Researcher: The target is Jun dimerization protein 2-like, from Petromyzontidae.

Target sequence: MMMMIAPRHLDHSGCQRSAPGRDASASAAEETERRRRRRERNKVAAAKCRNKKKERTEFLLQESEILEVQNSRLKSLIEKLRGERQRLELALSQHRSACRAHGDADESEQQLLLMQLTEQRGP

Starting minibinder: MDDDDDEDDDDDPDLKDFKEIYKDLKKIFKKLVEDVFDQLKEAIEFLTSSERKLRKSGGPPDDPFLDLLEQISKTIKDIRKEVKELLRKIR

Predicted complex (target, then binder):
Amino acid sequence: MMMMIAPRHLDHSGCQRSAPGRDASASAAEETERRRRRRERNKVAAAKCRNKKKERTEFLLQESEILEVQNSRLKSLIEKLRGERQRLELALSQHRSACRAHGDADESEQQLLLMQLTEQRGP
Amino acid sequence: MDDDDDEDDDDDPDLKDFKEIYKDLKKIFKKLVEDVFDQLKEAIEFLTSSERKLRKSGGPPDDPFLDLLEQISKTIKDIRKEVKELLRKIR
């Protein structure tokens, strides 16, 4: 019967079901191959996921290292600015002392010093 | 292709720790940048006001403190330039 031979062992309702004929062997081989392909796809997807995680981790570590260097440099620049402000304050104090020695009791220079100390630096 | 919707990556304890460290460093960076610009602004304003007052006071024509003020001004300008360069390097 051509339809039956089209590939299945149909009408033998349990005639040797456990001893697979060629059709049963081919069907078992097809299922085994489908499971193998599925496992392979899952293996590839898992590897891709691990690689993406590794790349994200490496990126974060690199960006963190850059930030640490830049934060250290910013701290150094802040301390340098603080030092320059101290130099400026000293220079202004020395200049006011020199001007006072030239004109003793100069009330205008005393007033300027007092204004500087009270910091009324508007524009 | 939203390749980064993997919740396991975001819930990975090690990756979460690295993200936390990165966030803390970036928070520190933003604070340091604000601080350095505040100090730059104050230093420039103080320098400018002080230079103007010295010139108005009629001090000695070759006042050596004016040379020192110029050195300090150059240093402050160089610091400002370096901060701008650092900002360009951070995204």
């Amino acid at each position: 019967m051509m339809m039956m031979i089209a590939p299945r062992h149909l009408d033998h309702s349990g005639c040797q079901r456990s001893a697979p004929g060629r059709d049963a062997s081919a069907s078992a081989a097809e299922e085994t191959e489908r499971r193998r392909r599925r496992r392979e796809r899952n293996k590839v997807a898992a590897a891709k996921c691990r690689n993406k995680k590794k790349e994200r981790t490496e990126f974060l570590l690199q960006e963190s290292e850059i930030l640490e260097v830049q934060n250290s440099r910013l701290k150094s620049l802040i301390e340098k600015l603080r030092g320059e402000r101290q130099r400026l304050e000293l220079a202004l104090s020395q200049h006011r002392s020199a001007c006072r020695a030239h004109g003793d009791a100069d009330e205008s220079e005393q007033q300027l010093l007092l204004m500087q100390l009270t910091e009324q630096r508007g524009p | 292709m939203d390749d980064d919707d993997d919740e396991d990556d975001d819930d990975d304890p090690d990756l979460k720790d690295f993200k936390e460290i990165y966030k803390d460093l970036k928070k520190i960076f933003k604070k340091l940048v604000e601080d350095v610009f505040d100090q730059l602004k104050e230093a420039i304003e103080f320098l400018t006001s002080s230079e103007r007052k010295l010139r108005k006071s009629g001090g000695p024509p070759d006042d050596p403190f004016l040379d020192l003020l110029e050195q300090i001004s150059k240093t402050i300008k160089d610091i400002r330039k370096e901060v701008k360069e650092l900002l360009r390097k951070i995204r």

Modeller: Every structure and binding outcome here is a computed prediction, not a measurement.

Researcher: Binder Phe46 rests against target Leu88, Glu89 and Leu92, binder Leu69 also meets Leu88, and binder Asp4 has no steady partner. Would Asp4→Asn, Phe46→Leu and Leu69→Met tighten or loosen the grip?

Modeller: Loosen it, by prediction. The binder shifts, its Leu46 and Met69 meet target Leu113 instead, and its distant Phe18 loses its contacts. The original pair may help align the helices, though no mutation is isolated.

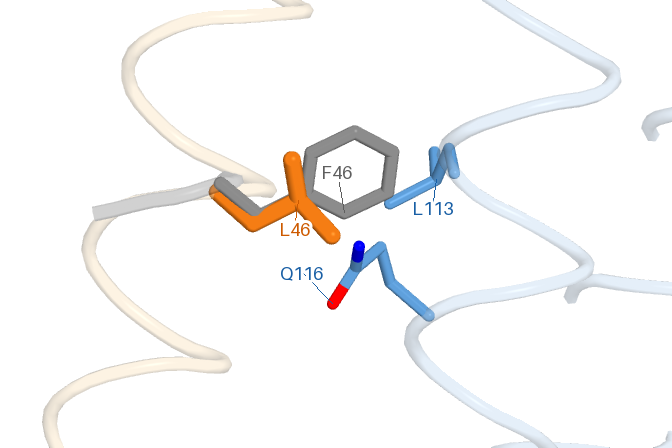
Phe46→Leu near target Leu113 and Gln116, old binder overlaid on the new pose, with the old side chain gray, the new orange and target residues blue. Here and below, any dashes link polar atoms that lie close in one sampled model; a bond that most other predictions lack is treated as absent in the text.

Researcher: Binder Val36 touches target Ile78, while binder Leu54 and Phe65 gather around target His95. Do Val36→Ile, Leu54→Tyr and Phe65→Tyr weaken the interaction?

Modeller: Yes, the predicted interaction is far weaker. Both tyrosines still reach His95, but Ile36 moves to target Leu74 and binder Phe18 loses some packing. The added bulk may push the helices out of register.

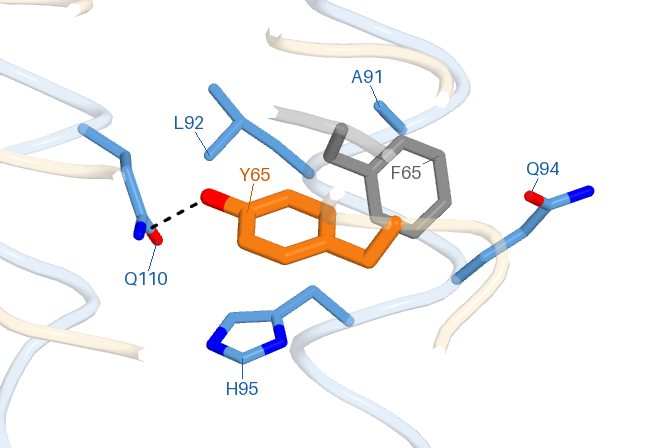
Phe65→Tyr beside target Ala91, Gln94 and His95.

Researcher: Binder Leu40 sits against target Leu81, binder Glu42 forms a salt bridge with target Arg85, and binder Val83 grazes target Leu74 and Leu77. What's the outcome of Leu40→Lys, Glu42→Gln and Val83→Ala?

Modeller: A large predicted reduction in binding. Lys40 hardly reaches Leu81, and the salt bridge becomes a hydrogen bond. A charge probably suits that leucine poorly, and alanine may leave a gap between the binder's helices.

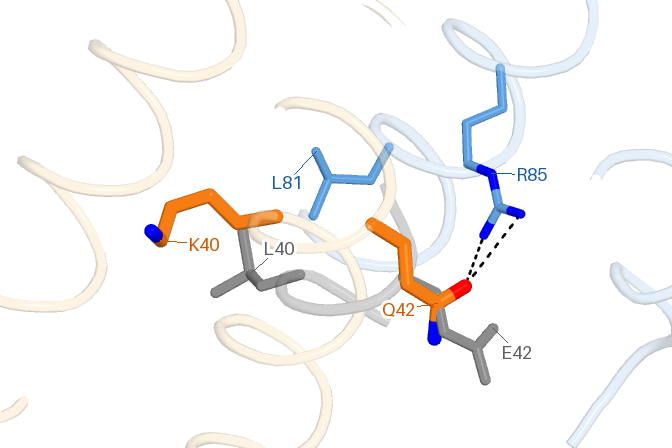
Glu42→Gln and Leu40→Lys with target Leu81 and Arg85.

Researcher: Binder loop residue Asp12 pairs with target Lys53. Would Asp12→Met, again with Leu40→Lys, tighten or loosen the hold?

Modeller: Loosen it, in the model. Met12 loses the salt bridge and lies against target Lys54, while Lys40 again only brushes target Leu81. Both setbacks share Lys40, which casts suspicion on it without isolating it.

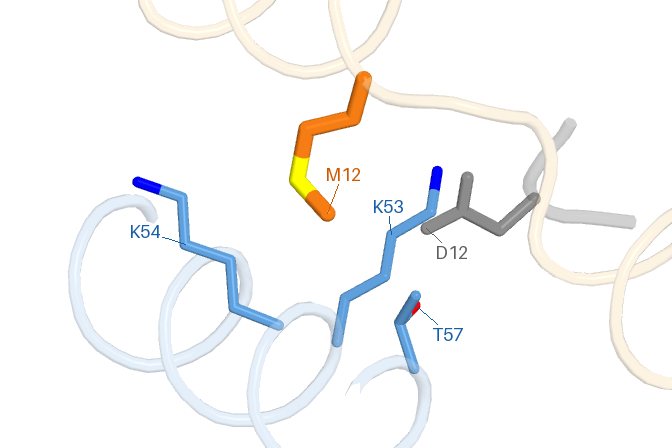
Asp12→Met near target Lys53 and Lys54, old binder overlaid on the new pose.

Researcher: In the binder's first helix, Phe18 contacts target Thr57, Leu60 and Leu61, and neighboring Lys19 shares Leu60. Do Phe18→Leu and Lys19→Tyr weaken the interaction?

Modeller: No, it is predicted to tighten, and this variant replaces the start as the working design. The pose shifts but both positions keep their partners, so contacts alone don't explain the gain. The pair may fit the target's leucines more comfortably.

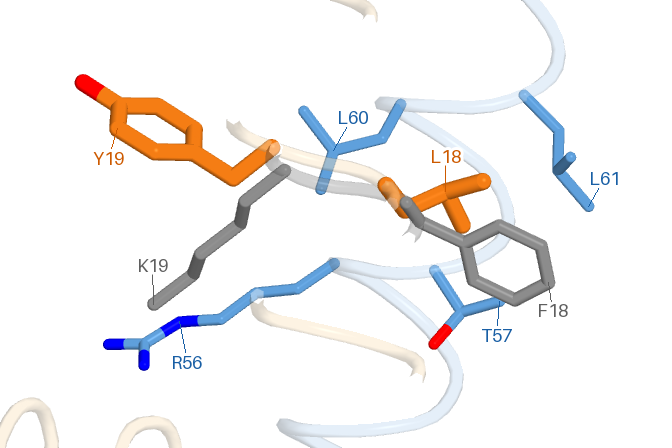
Phe18→Leu and Lys19→Tyr with target Thr57, Leu60 and Leu61.

Researcher: Binder Asp8 and Asp9 skim the target around Lys53, and binder Tyr19 leans on target Leu60. What comes of Asp8→Ser, Asp9→Leu and Tyr19→Phe?

Modeller: No meaningful predicted shift, so they aren't kept. The loop residues now graze target Arg56, and Phe19 retains Leu60, suggesting the tyrosine hydroxyl adds little.

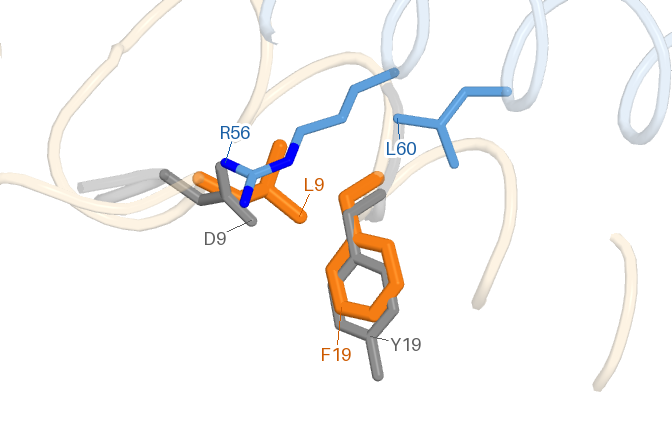
Asp9→Leu and Tyr19→Phe near target Arg56 and Leu60, old binder overlaid on the new pose.

Researcher: Binder Phe29 covers target Leu67, Gln70 and Leu74, binder Leu40 meets target Leu81, and binder Gln71 brushes target Arg87. Would Phe29→Leu, Leu40→Pro and Gln71→Leu tighten or loosen the grip?

Modeller: Loosen it greatly, by prediction. The binder can't be placed reliably, so its new contacts are unknown. Proline lacks the backbone hydrogen a helix needs and plausibly disrupts the first helix; losing the aromatic ring may compound that.

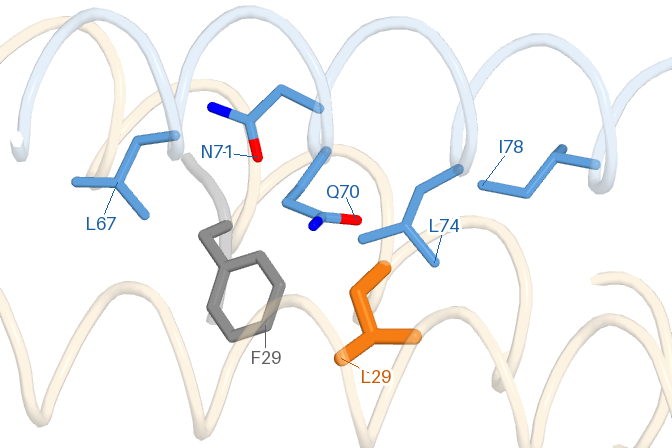
Phe29→Leu near target Leu67, Gln70 and Leu74, with the variant overlaid on the earlier pose.

Researcher: Binder Leu25 touches target Ser64, Leu67 and Glu68; binder Leu32, target Asn71, Leu74 and Lys75; and binder Ile79, target Leu77, Lys80 and Leu81. Do Leu25→Lys, Leu32→Pro and Ile79→Pro weaken the interaction?

Modeller: Yes, modelled binding drops sharply. Lys25 gains a salt bridge to Glu68, but Pro32 loses its former partners, and binder Glu42 parts from target Arg85. A proline in each helix probably distorts the binding face.

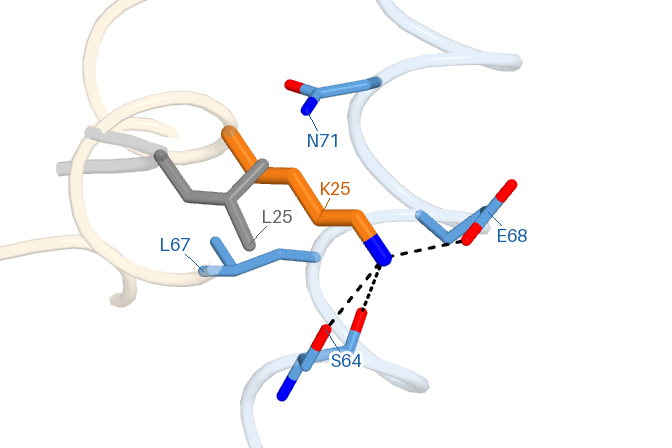
Leu25→Lys among target Ser64, Leu67, Glu68 and Asn71.

Researcher: In the binder's second helix, what's the outcome of Leu69→Ile, against target Leu88, with Ile79→Val, against target Leu77, Lys80 and Leu81?

Modeller: No real change in predicted binding, and the working design stands. Ile69 only skims Leu88, while Val79 loses Lys80 but keeps both leucines. These branched hydrophobic replacements seem tolerated.

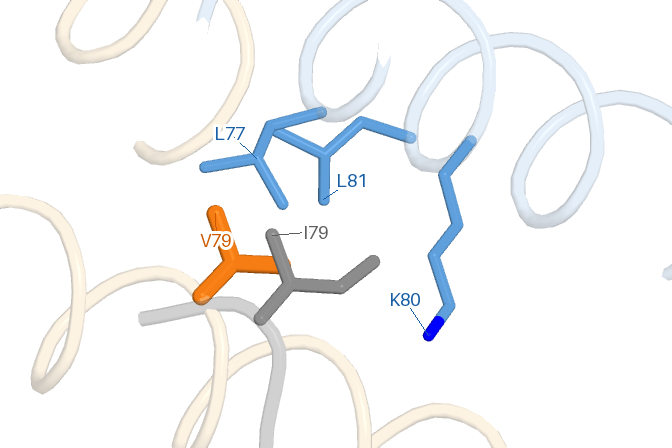
Ile79→Val facing target Leu77, Lys80 and Leu81.

Researcher: Binder Tyr19 rests on target Leu60, binder Ile28 scarcely meets target Asn71, and binder Leu86 contacts target Gln70 and Leu74. Would Tyr19→Glu, Ile28→Gln and Leu86→Ile tighten or loosen the hold?

Modeller: Tighten it, the prediction says, and this becomes the working design. Glu19 keeps Leu60 and adds a salt bridge to target Arg56, Gln28 hydrogen-bonds to Asn71, and Ile86 adds target Arg73, which also pairs with binder Glu85. Matching polar partners while retaining packing probably helps, though no single mutation can take the credit.

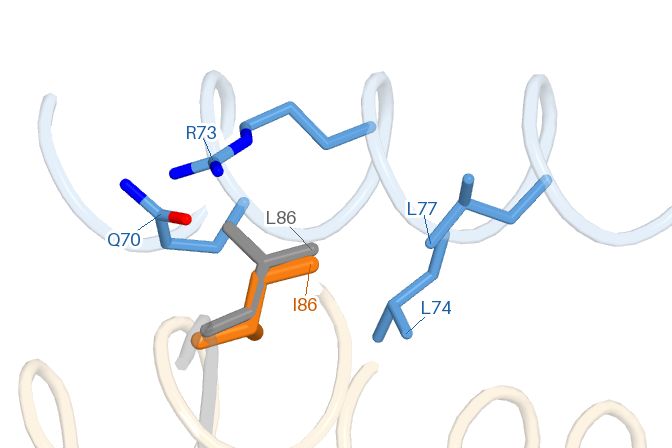
Leu86→Ile beside target Gln70, Arg73 and Leu74.

Researcher: Binder Lys53 lies near the like charge of target Arg96, and binder Leu54 touches target His95. Do Lys53→Arg and Leu54→Glu weaken the interaction?

Modeller: No, it is essentially unaffected in the model, and neither is kept. Arg53 leaves Arg96 and grazes target Leu92, while Glu54 hydrogen-bonds to His95. This edge apparently accepts polar or nonpolar contact.

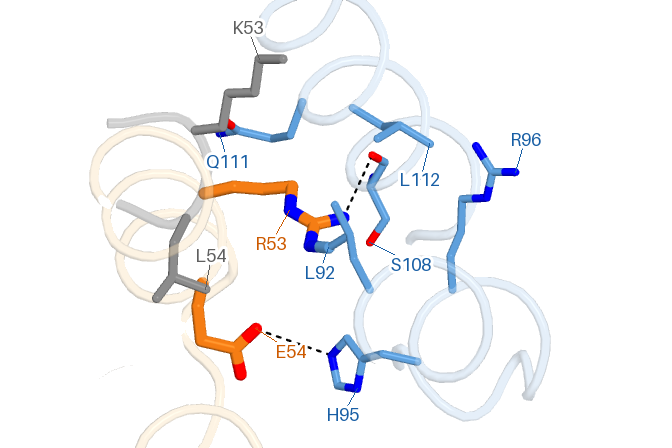
Lys53→Arg and Leu54→Glu near target Leu92, His95 and Arg96.

Researcher: Binder Asp4 has no lasting contact, binder Asp35 meets target Ile78, and binder Phe46 covers target Leu88 and Glu89. What follows from Asp4→Ser, Asp35→Glu and Phe46→Leu?

Modeller: No meaningful computed shift, so the working design stays. Glu35 gains a salt bridge to target Arg82, and Leu46 keeps both partners and adds target Arg85, though some packing elsewhere is lost. Leucine at 46 thus seems acceptable here, despite appearing in an earlier setback.

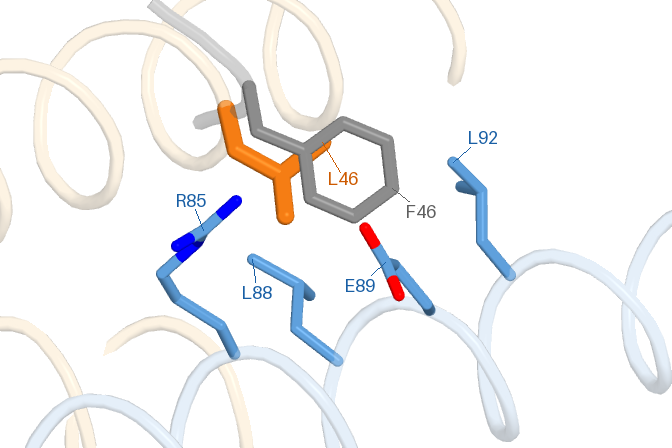
Phe46→Leu with target Arg85, Leu88 and Glu89.

Researcher: Binder Asp5 has no regular partner, and binder Tyr22 spans target Leu60, Glu63 and Leu67. Would Asp5→Tyr and Tyr22→His tighten or loosen the grip?

Modeller: Likely neither, by prediction, so both are dropped. Tyr5 brushes target Arg50. His22 gives up Leu67 but hydrogen-bonds to Glu63, perhaps an even trade.

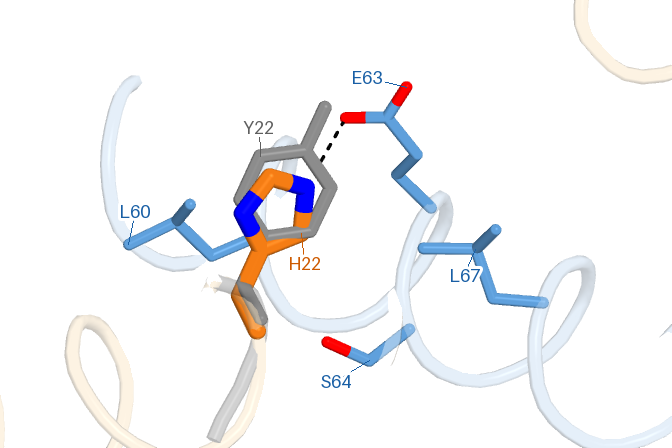
Tyr22→His near target Leu60, Glu63 and Leu67, old binder overlaid on the new pose.

Researcher: Binder Glu7 makes no steady contact, and binder Val83 lightly meets target Leu74 and Leu77. Do Glu7→Lys and Val83→Ile weaken the interaction?

Modeller: No, expected binding is about the same, and neither carries forward. Lys7 stays unengaged and Ile83 only grazes Leu77, so both probably contribute little directly.

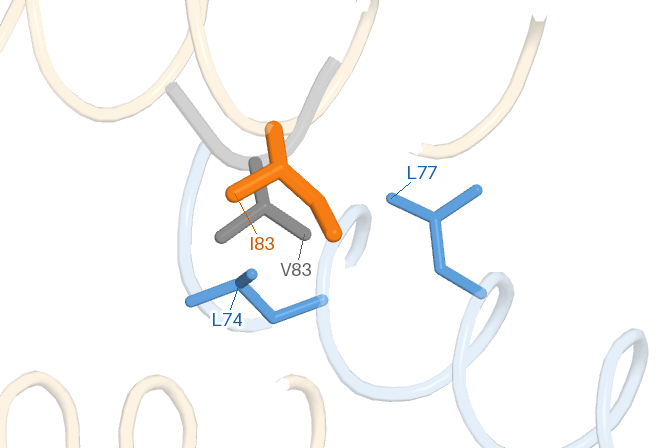
Val83→Ile beside target Leu74 and Leu77.

Researcher: Neither Asp5 nor Ser49 of the binder steadily touches the target. What's the outcome of Asp5→Tyr with Ser49→Glu?

Modeller: No appreciable predicted shift, leaving the working design as it is. Tyr5 skims target Ala45, Ala46 and Cys49, and Glu49 finds no partner. The binder's tail may be too mobile to anchor a ring.

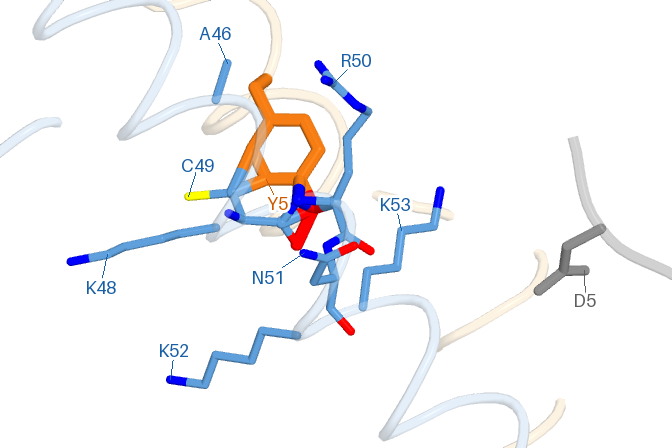
Asp5→Tyr near target Ala46 and Cys49, old binder overlaid on the new pose.

Researcher: Binder Ile72 lies against target Glu84 and Leu88, while the binder's loop residues Asp4 and Pro61 lack stable partners. Would Asp4→Ser, Pro61→Ser and Ile72→Val tighten or loosen the hold?

Modeller: Probably neither, in the model, and they aren't retained. The serines remain unengaged and Val72 keeps both contacts, suggesting isoleucine's extra carbon is dispensable.

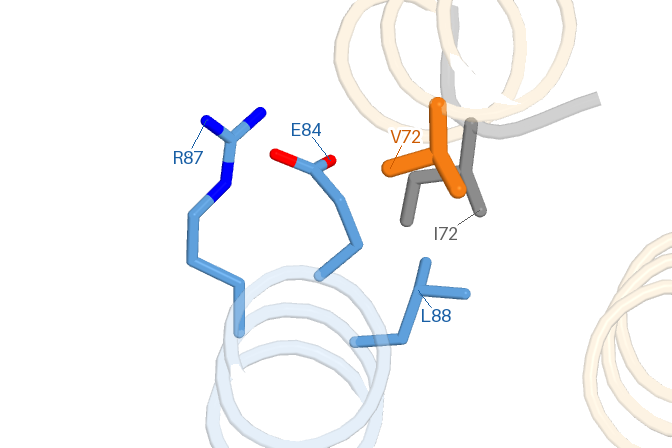
Ile72→Val with target Glu84, Arg87 and Leu88.

Researcher: Binder Gln71 now hydrogen-bonds to target Arg87, and binder Asp5 remains unpaired. Do Asp5→Tyr and Gln71→Glu weaken the interaction?

Modeller: No, predicted binding is essentially unchanged, so they aren't adopted. Glu71 forms a salt bridge with Arg87, and Tyr5 grazes target Arg50. Competition from water may leave that bridge worth little more than the hydrogen bond.

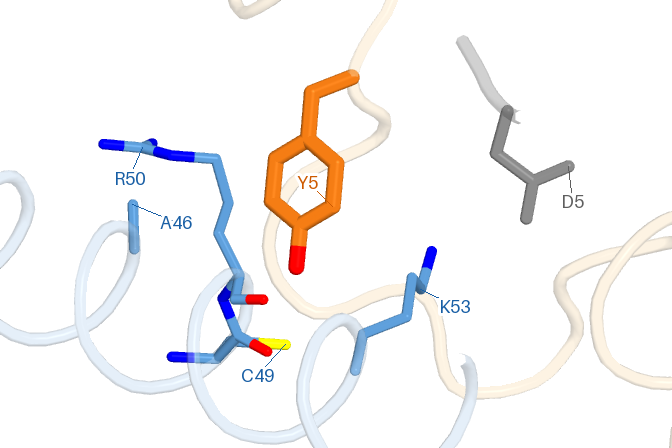
Asp5→Tyr near target Cys49 and Arg50, old binder overlaid on the new pose.

Researcher: Which design comes out best overall?

Modeller: The working design with Phe18→Leu, Lys19→Glu (by way of tyrosine), Ile28→Gln and Leu86→Ile. It has a confidently modelled interface and is predicted to bind better than the start.

Final sequence: MDDDDDEDDDDDPDLKDLEEIYKDLKKQFKKLVEDVFDQLKEAIEFLTSSERKLRKSGGPPDDPFLDLLEQISKTIKDIRKEVKEILRKIR

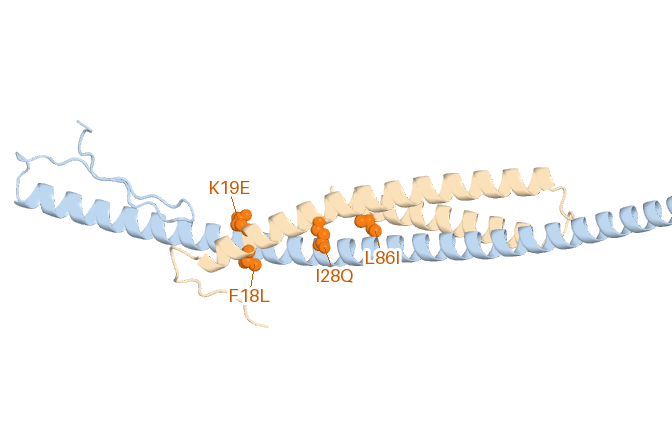
The whole final complex, target pale blue and binder pale orange, with side chains that differ from the start as orange spheres.

Researcher: What does this target want from a binder?

Modeller: The predictions favor two unbroken helices covering the target's hydrophobic stripe from Leu60 to Leu88. On the binder, that means aliphatic side chains at 18, 25, 32, 36, 40, 72, 79 and 86, rings at 22, 29 and 65, and phenylalanine or leucine at 46. Along the flanks, they favor binder glutamates at 19 and 42 for target Arg56 and Arg85, others at 82 and 85 for target Arg73, and binder Gln28 for target Asn71.

They disfavor helix prolines, lysine at binder position 40 and possibly added bulk across 36, 54 and 65, although each came alongside other mutations. Changes near the tip of the binder's tail, and extra salt bridges to target Arg82 or Arg87, bring no clear predicted gain.